Interviewer: The target is a pyrin domain-containing protein from Pelobates: MARTTRGLILSALEDLLEVDFRRFKNHLNDATIITGFGPIPRGRLENADRMDTANIVYNHFSERNSLIATIITLEAIDQRSLADRLRNEIPANYQADLR

The starting binder is a nanobody: QVQLVETGGGLVQAGGSLRLSCAASGNILSIYDMGWFRQAPGKQRELVAAILPEGLTLYADSVKGRFTISRDNTKGSVYLQMNSLKPEDTAVYYCAAQDPSGSSLSWDYWGRGTQVTVSS

This is the structural model for those sequences.
């Protein structure tokens, strides 16, 4: 299966422990992660599983911004190795968009 | 209209250093994603490093620990400090810019490129 932005986000969320997944969602609700995009309302997140949350992030921030927002949020909750893994995927994703 | 001009390319021996500069018109560094790409003969163009308006820096695995991207918003310039250069770093290096608020997945603005050649 080709790696998509939504799939990359989901893969990272699947690797979070439940407590860290809750911290991830709390940060999405509490913060302005990218200028021009507001926090995601708590009502959208509180019962969202990892797949739901990946879709919500993808749709809220748009394609590229959703991956960047995920990386920033993972760093904010002290999940640096997952954030670094996603950083490493960005060059490949950019290359797929080049002519 | 955004214009990007690269300088600082040249010939350098393996293990050496170069600093590339990209002058960006239009006061865009606080708004746009800025990146350095490279293309070696017969290869696809690849992202080397990027710096985002939020301050996040991104690097290709092949350059981590050796290259550093930075910016000076006052001068409107983005830099790529390249240390411990290897022959495989030989390529044309391009500065590029992308509006992160758009739905496009393409980098919208490109410089003309500057040649970097690393001799063994």
């Amino acid at each position: 299966m080709a790696r998509t932005t939504r799939g990359l986000i989901l893969s990272a969320l699947e690797d979070l422990l439940e407590v860290d997944f809750r911290r991830f969602k709390n940060h999405l609700n509490d913060a302005t992660i990218i200028t021009g995009f507001g926090p995601i309302p708590r009502g959208r997140l509180e019962n969202a599983d990892r797949m739901d949350t990946a879709n919500i992030v993808y749709n809220h921030f748009s394609e590229r911004n959703s991956l960047i927002a995920t990386i920033i949020t993972l760093e904010a909750i002290d999940q640096r190795s997952l954030a670094d893994r996603l950083r490493n995927e960005i060059p490949a994703n950019y290359q797929a968009d080049l002519r | 209209q955004v214009q990007l001009v690269e300088t600082g390319g040249g010939l350098v021996q393996a293990g050496g250093s170069l600093r590339l500069s990209c002058a960006a018109s239009g006061n865009i560094l606080s708004i746009y994603d800025m990146g350095w790409f490279r293309q070696a003969p017969g290869k696809q163009r690849e992202l080397v490093a990027a710096i985002l308006p939020e301050g996040l820096t991104l690097y290709a695995d092949s350059v981590k620990g050796r290259f550093t991207i930075s910016r000076d918003n006052t001068k409107g310039s983005v830099y790529l400090q390249m240390n411990s250069l290897k022959p495989e770093d030989t390529a044309v290096y391009y500065c590029a810019a992308q509006d992160p608020s758009g739905s496009s997945l393409s980098w919208d603005y490109w410089g003309r490129g500057t040649q970097v050649t690393v001799s063994s």

Which site are we looking at?

Designer: A mostly helical surface spanning target S62 to E75 and R87 to L98, with loop residues I34 and F37 alongside. The starting nanobody has no reliably predicted position on the target. All structures and outcomes here come from computation, not from experiment. Numbering runs sequentially along each chain, without an antibody scheme, and each step modifies the best design so far, the parent sequence.

Interviewer: The first step combines D33A in CDR1 with L105V in CDR3. Which is predicted to bind more tightly, variant or parent?

Designer: The parent. Both side chains shrink and a charge disappears, but neither design docks convincingly, so contacts cannot explain the result.

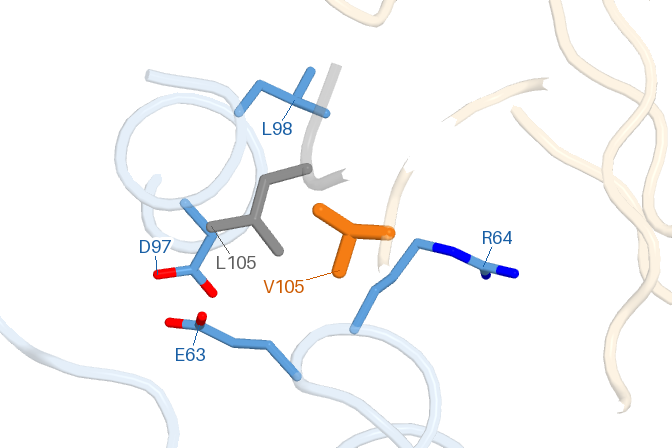
L105V near target E63, R64, D97 and L98, with the old side chain gray, the new one orange and target residues blue. Only one of the repeated predictions is pictured each time, with dashes for its possible hydrogen bonds; a bond that most other predictions lack is treated as absent in the text.

Interviewer: Does L56R, in CDR2, gain or lose affinity?

Designer: It loses predicted affinity. A hydrophobic side chain becomes long and positive, though its partners remain uncertain.

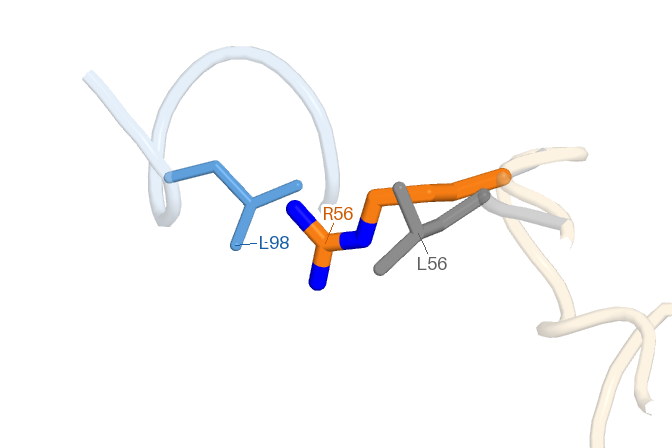
L56R near target L98, with the old binder laid onto the new pose.

Interviewer: How would binding shift with L52A and L58H, both in CDR2?

Designer: It is predicted to weaken. Both substitutions remove hydrophobic surface, but there is no dependable pose to show whether that matters.

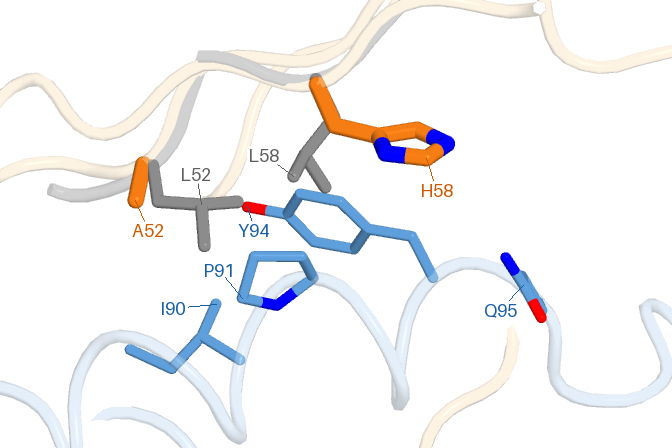
L58H and L52A near target I90, P91, Y94 and Q95, with the old binder laid onto the new pose.

Interviewer: Do L56E and T57E compromise binding?

Designer: Yes, in the prediction. They put adjacent negative charges into CDR2, and the binder's placement stays unresolved.

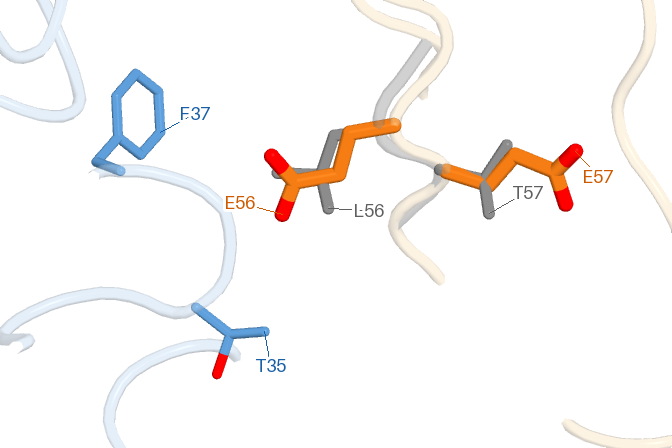
L56E and T57E near target T35 and F37, with the old binder laid onto the new pose.

Interviewer: Compare the parent with a variant carrying L58D in CDR2 and G102R in CDR3. Which binds more tightly?

Designer: The parent, as modelled. Each loop acquires a charge, with no trustworthy contacts to interpret.

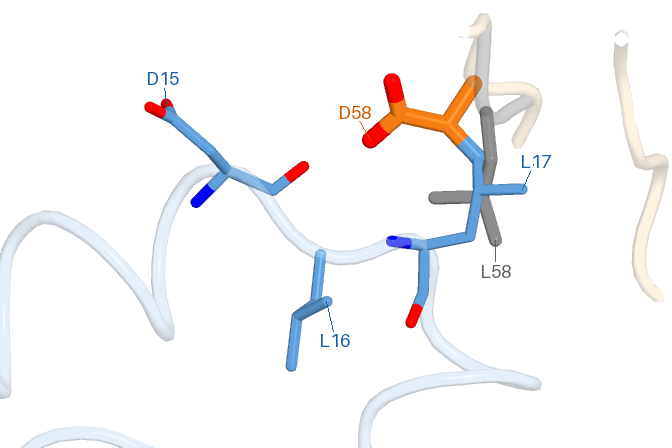
L58D near target D15, L16 and L17, with the old binder laid onto the new pose.

Interviewer: Do P100F and L105F, both in CDR3, gain or lose affinity?

Designer: Neither; predicted affinity is about the same. The two aromatic rings leave the docking uncertain, and the pair is not kept.

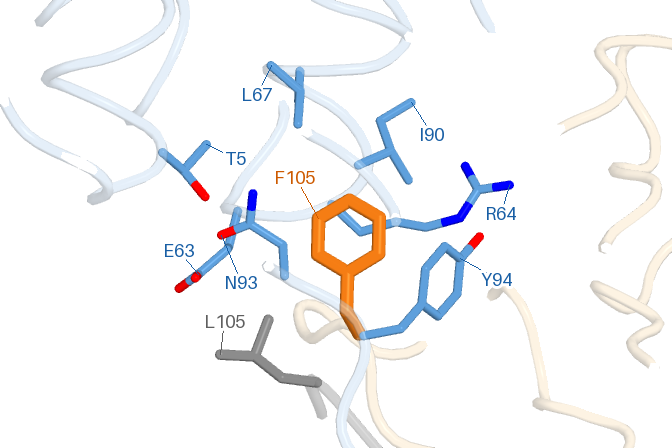
L105F near target E63, R64, L67, I90, N93 and Y94.

Interviewer: How would binding shift with E54L in CDR2 and S101M in CDR3?

Designer: It is expected to weaken. Two polar side chains become hydrophobic, again without a clear binding position.

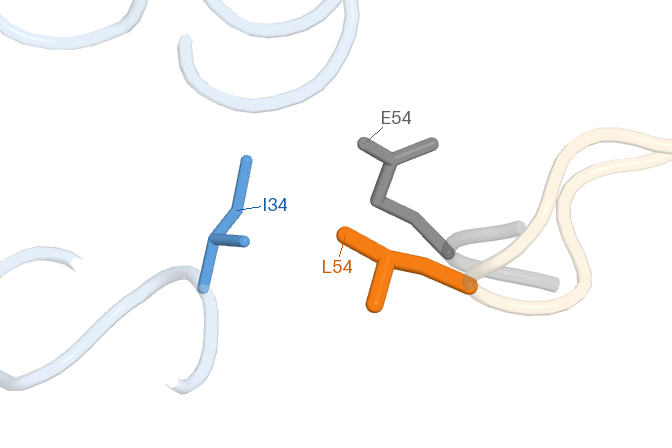
E54L near target I34, with the old binder laid onto the new pose.

Interviewer: Does L56Y compromise binding?

Designer: Yes, computed binding is weaker, and the tyrosine has no reliable contacts to say why. The parent sequence is still the starting one.

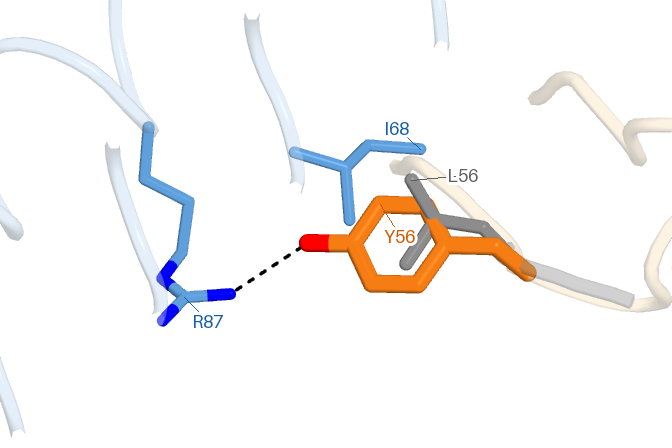
L56Y near target I68 and R87, with the old binder laid onto the new pose.

Interviewer: S103G removes a small polar side chain from CDR3. Which binds more tightly, variant or parent?

Designer: The variant, by a large predicted margin, and it becomes the parent sequence. The binder now takes a defined position, with a backbone-to-backbone hydrogen bond from G103 to target R64. Glycine allows backbone angles and close approaches that serine disfavors, which may let the loop settle against the helix.

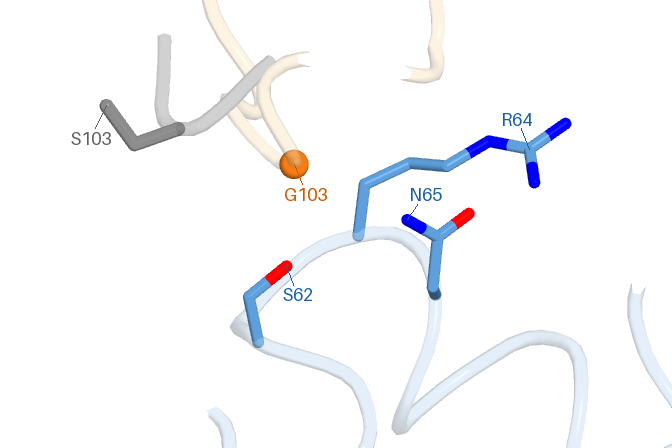
S103G near target S62, R64 and N65.

Interviewer: In this parent, binder L56 rests against target I68 and I71. Does L56F gain or lose affinity?

Designer: It loses a great deal of predicted affinity, and the docking becomes uncertain again. Arginine and tyrosine also fare worse here, as does glutamate alongside T57E, so the position seems to suit a moderately sized aliphatic side chain.

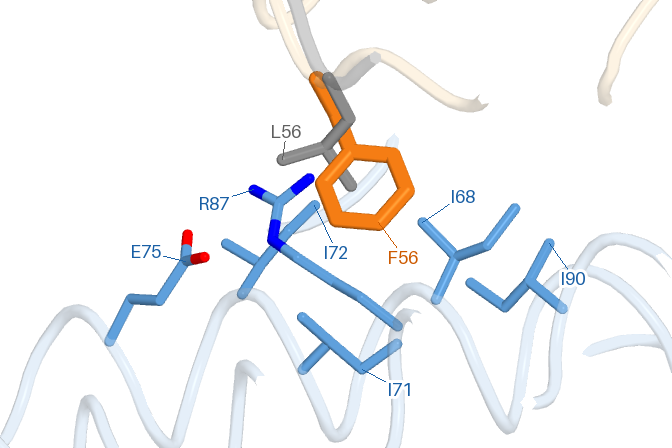
L56F near target I68, I71, I72, E75, R87 and I90.

Interviewer: Binder E54 forms a salt bridge with target R64 and lies against target I34, I68 and I72. How would binding shift with E54S?

Designer: It is predicted to weaken sharply, leaving no settled pose. Serine is short and neutral, so it probably supplies neither the charge pairing nor the packing.

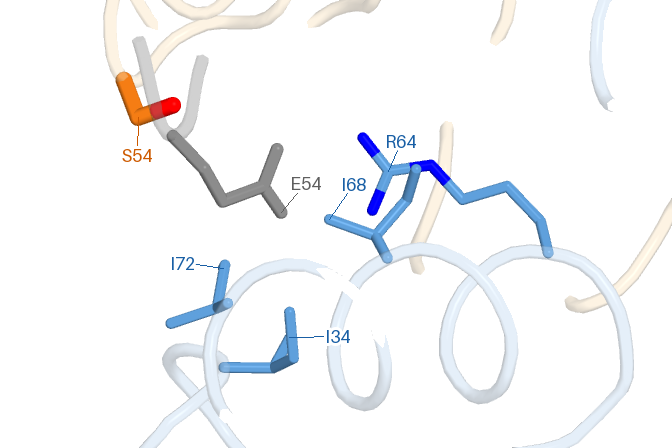
E54S near target I34, R64, I68 and I72, with the variant laid onto the earlier pose.

Interviewer: Binder L58 touches target R87 and Y94. Binder L105 touches target E63, R64, L67, N93 and Y94, and shares a backbone hydrogen bond with Q95. Do L58F and L105F compromise binding?

Designer: No, they are a predicted improvement, and both join the parent sequence. F58 meets target I68, R87 and I90. F105 keeps the leucine's packing partners, adds target I90 and D97, and makes a backbone hydrogen bond with D97 in place of Q95.

Elsewhere, binder D33 gains a hydrogen bond to target Y94, and binder R45 and L47 gain backbone hydrogen bonds with target Q95, while binder L56 loses target I71. The larger rings may fill the interface better, but neither can take the credit alone.

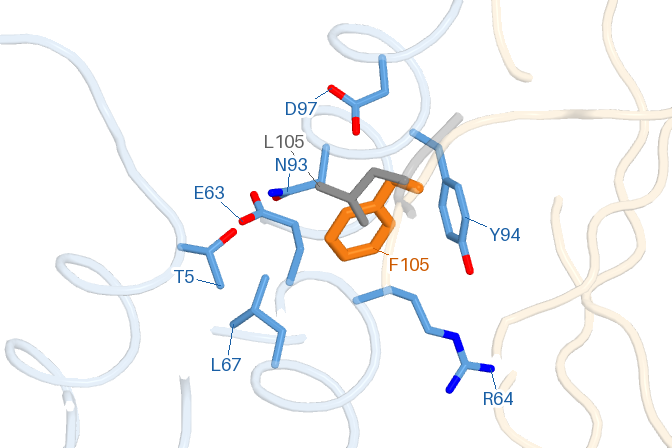
L105F near target E63, R64, L67, N93, Y94 and D97.

Interviewer: W107, in CDR3, leans on target Y94. Which binds more tightly, the W107R variant or the parent?

Designer: The parent, by far, according to the prediction. The variant cannot be placed reliably. A flexible, charged side chain is probably a poor replacement for a ring against that tyrosine.

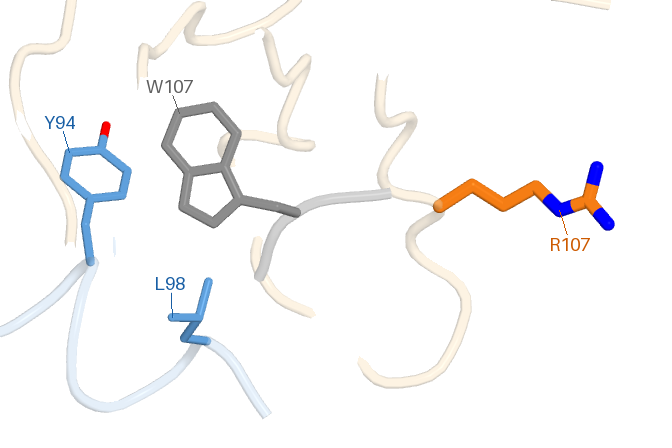
W107R near target Y94 and L98, with the variant laid onto the earlier pose.

Interviewer: Binder F58 contacts target I68, R87 and I90, while binder S104 only grazes target R64. Do F58L and S104R gain or lose affinity?

Designer: They lose heavily in predicted affinity. L58 trades target I68 for Y94, and R104 just brushes target R64 and D97. Binder L56 picks up target I71 and R87, but binder L52, E54 and F105 lose their packing against target R64, I68 and I90 respectively. The missing ring, a positive charge near target R64, or both could be responsible.

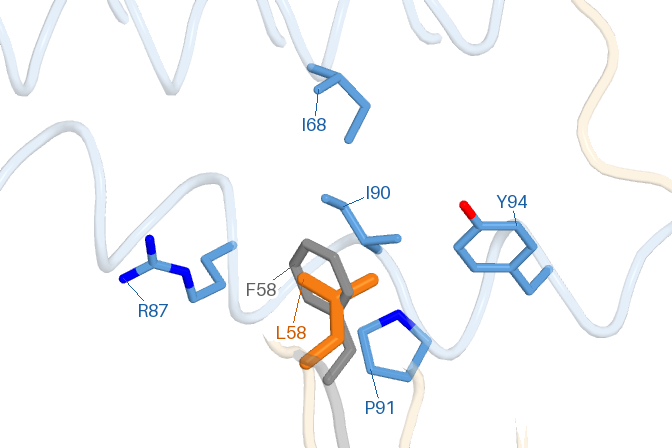
F58L near target I68, R87, I90, P91 and Y94.

Interviewer: Binder P100 sits against target R64 and has a backbone hydrogen bond with target N65. How would binding shift with P100F alone?

Designer: It is expected to weaken greatly. F100 keeps the same contacts, so they don't explain the loss. Proline may help shape the docked loop. The earlier neutral result with P100F includes L105F and comes from a parent with no defined pose to lose.

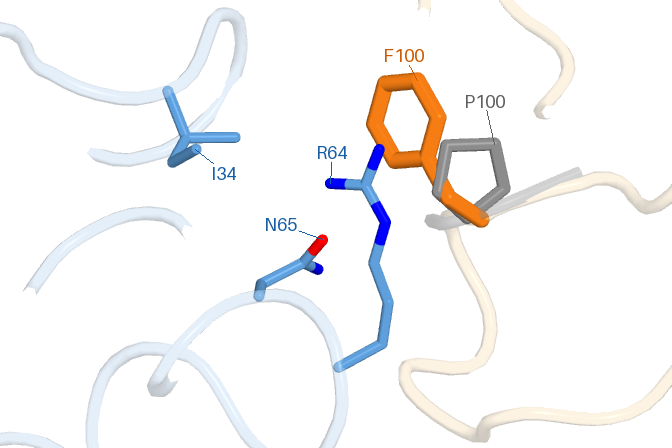
P100F near target I34, R64 and N65.

Interviewer: Binder F105 nestles among target E63, R64, L67, I90, N93, Y94 and D97. Does F105G compromise binding?

Designer: Yes, the predicted loss is severe, and no convincing pose remains. Glycine removes a ring that bridges both helical stretches, and probably loosens CDR3 too.

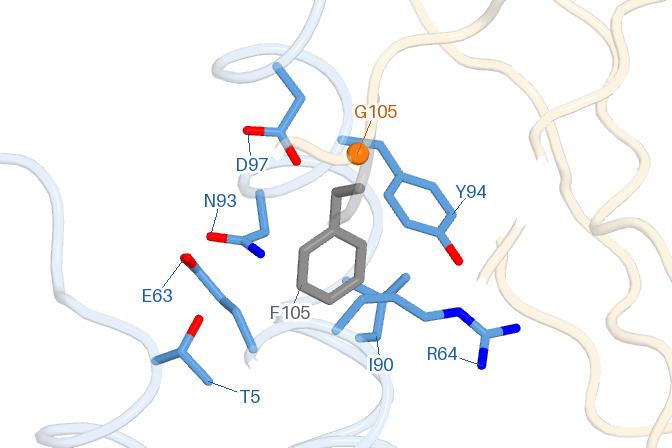
F105G near target E63, R64, I90, N93, Y94 and D97.

Interviewer: Binder D33 has a salt bridge with target R64 and a hydrogen bond to target Y94, and binder F58 covers target I68, R87 and I90. Which binds more tightly, the parent or a variant with D33E and F58L?

Designer: The parent, by a wide computed margin. The variant's placement is unresolved. Glutamate keeps the charge, but its extra length may misalign those bonds. However, F58L appears in both this loss and the one with S104R, so D33E cannot be singled out.

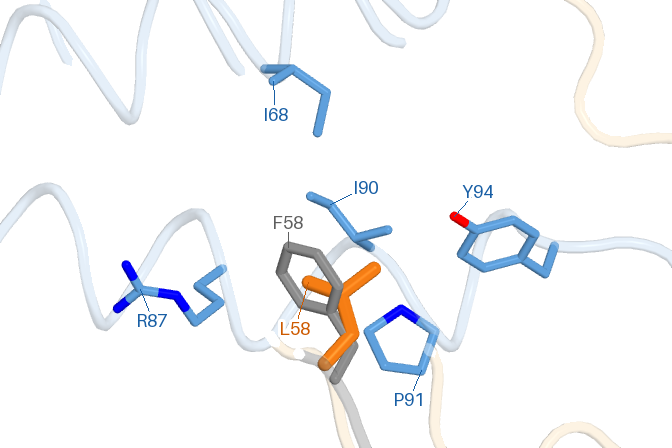
F58L near target I68, R87, I90, P91 and Y94.

Interviewer: Binder E54 pairs with target R64 and touches target I34, I68 and I72, while binder T57 has a backbone hydrogen bond with target R87. Do E54V and T57E gain or lose affinity?

Designer: They lose predicted affinity. E57 keeps the backbone bond, but V54 has no salt bridge and only skims target I72. Position 54 is the likelier cause, consistent with the serine and leucine variants, although T57E is never tested alone.

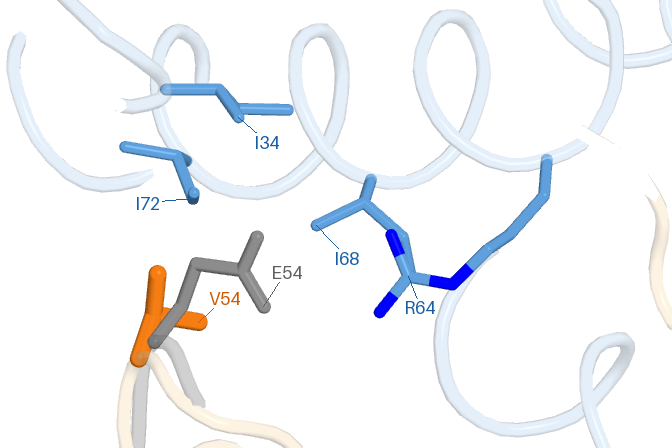
E54V near target I34, R64, I68 and I72.

Interviewer: I31, in CDR1, has no consistent target contact, and binder W107 rests on target Y94. How would binding shift with I31T and W107F?

Designer: It is predicted to strengthen, and both substitutions are kept. T31 still has no steady partner, F107 stays against target Y94, and binder A50 now reaches that tyrosine too. The smaller ring may allow a closer fit, though an indirect effect of I31T remains possible.

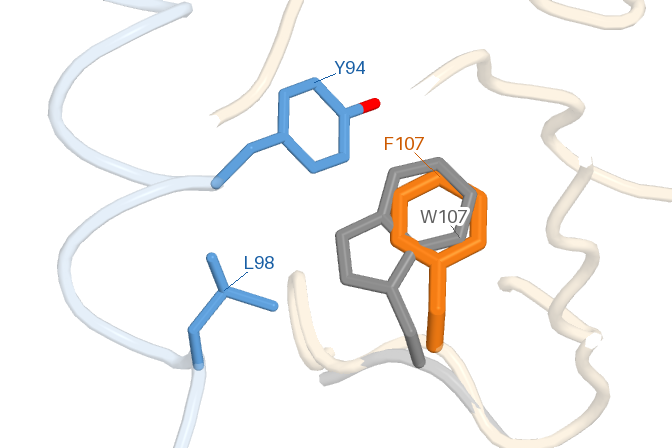
W107F near target Y94 and L98.

Interviewer: Which design comes out best overall?

Designer: The one carrying I31T, L58F, S103G, L105F and W107F. It has a confidently modelled interface and is predicted to bind far better than the start: QVQLVETGGGLVQAGGSLRLSCAASGNILSTYDMGWFRQAPGKQRELVAAILPEGLTFYADSVKGRFTISRDNTKGSVYLQMNSLKPEDTAVYYCAAQDPSGGSFSFDYWGRGTQVTVSS

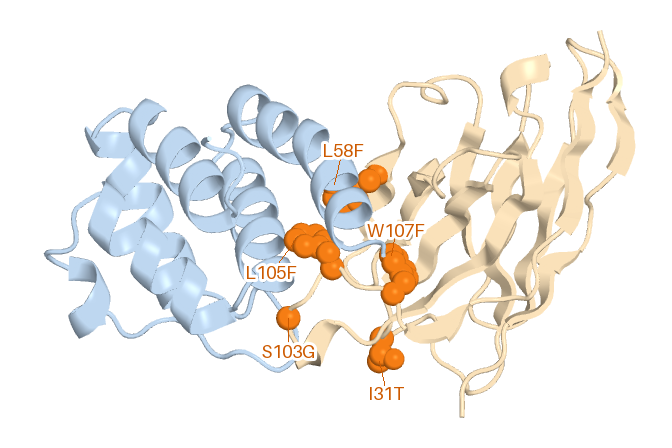
The whole final complex, with the target pale blue, the binder pale orange and side chains that differ from the start as orange spheres.

Interviewer: What does this target want from a binder?

Designer: The predictions favor an interface built around target R64 and Y94. Binder D33 and E54 both offer negative charges to R64. In CDR3, proline at 100 lies against that arginine, and glycine at 103 bonds backbone to backbone with target E63 and R64.

For packing, they favor phenylalanine at binder 58 and 105, supported as a pair, and leucine at 56 against target I68. Target Y94 is best served by an aromatic ring at binder 107, with binder L47 and A50 alongside. The framework contributes too: binder F37 and W110 meet target L98, binder R45 and L47 bond with target Q95, and binder K64 bonds with target N88.

The predictions disfavor losing the acid at binder 54, putting rings or charges at 56, replacing proline 100 with phenylalanine, stripping the side chain from 105 and placing arginine at 107. Aromatic bulk appears to help only at particular positions, while at 103 the favored choice is no side chain at all.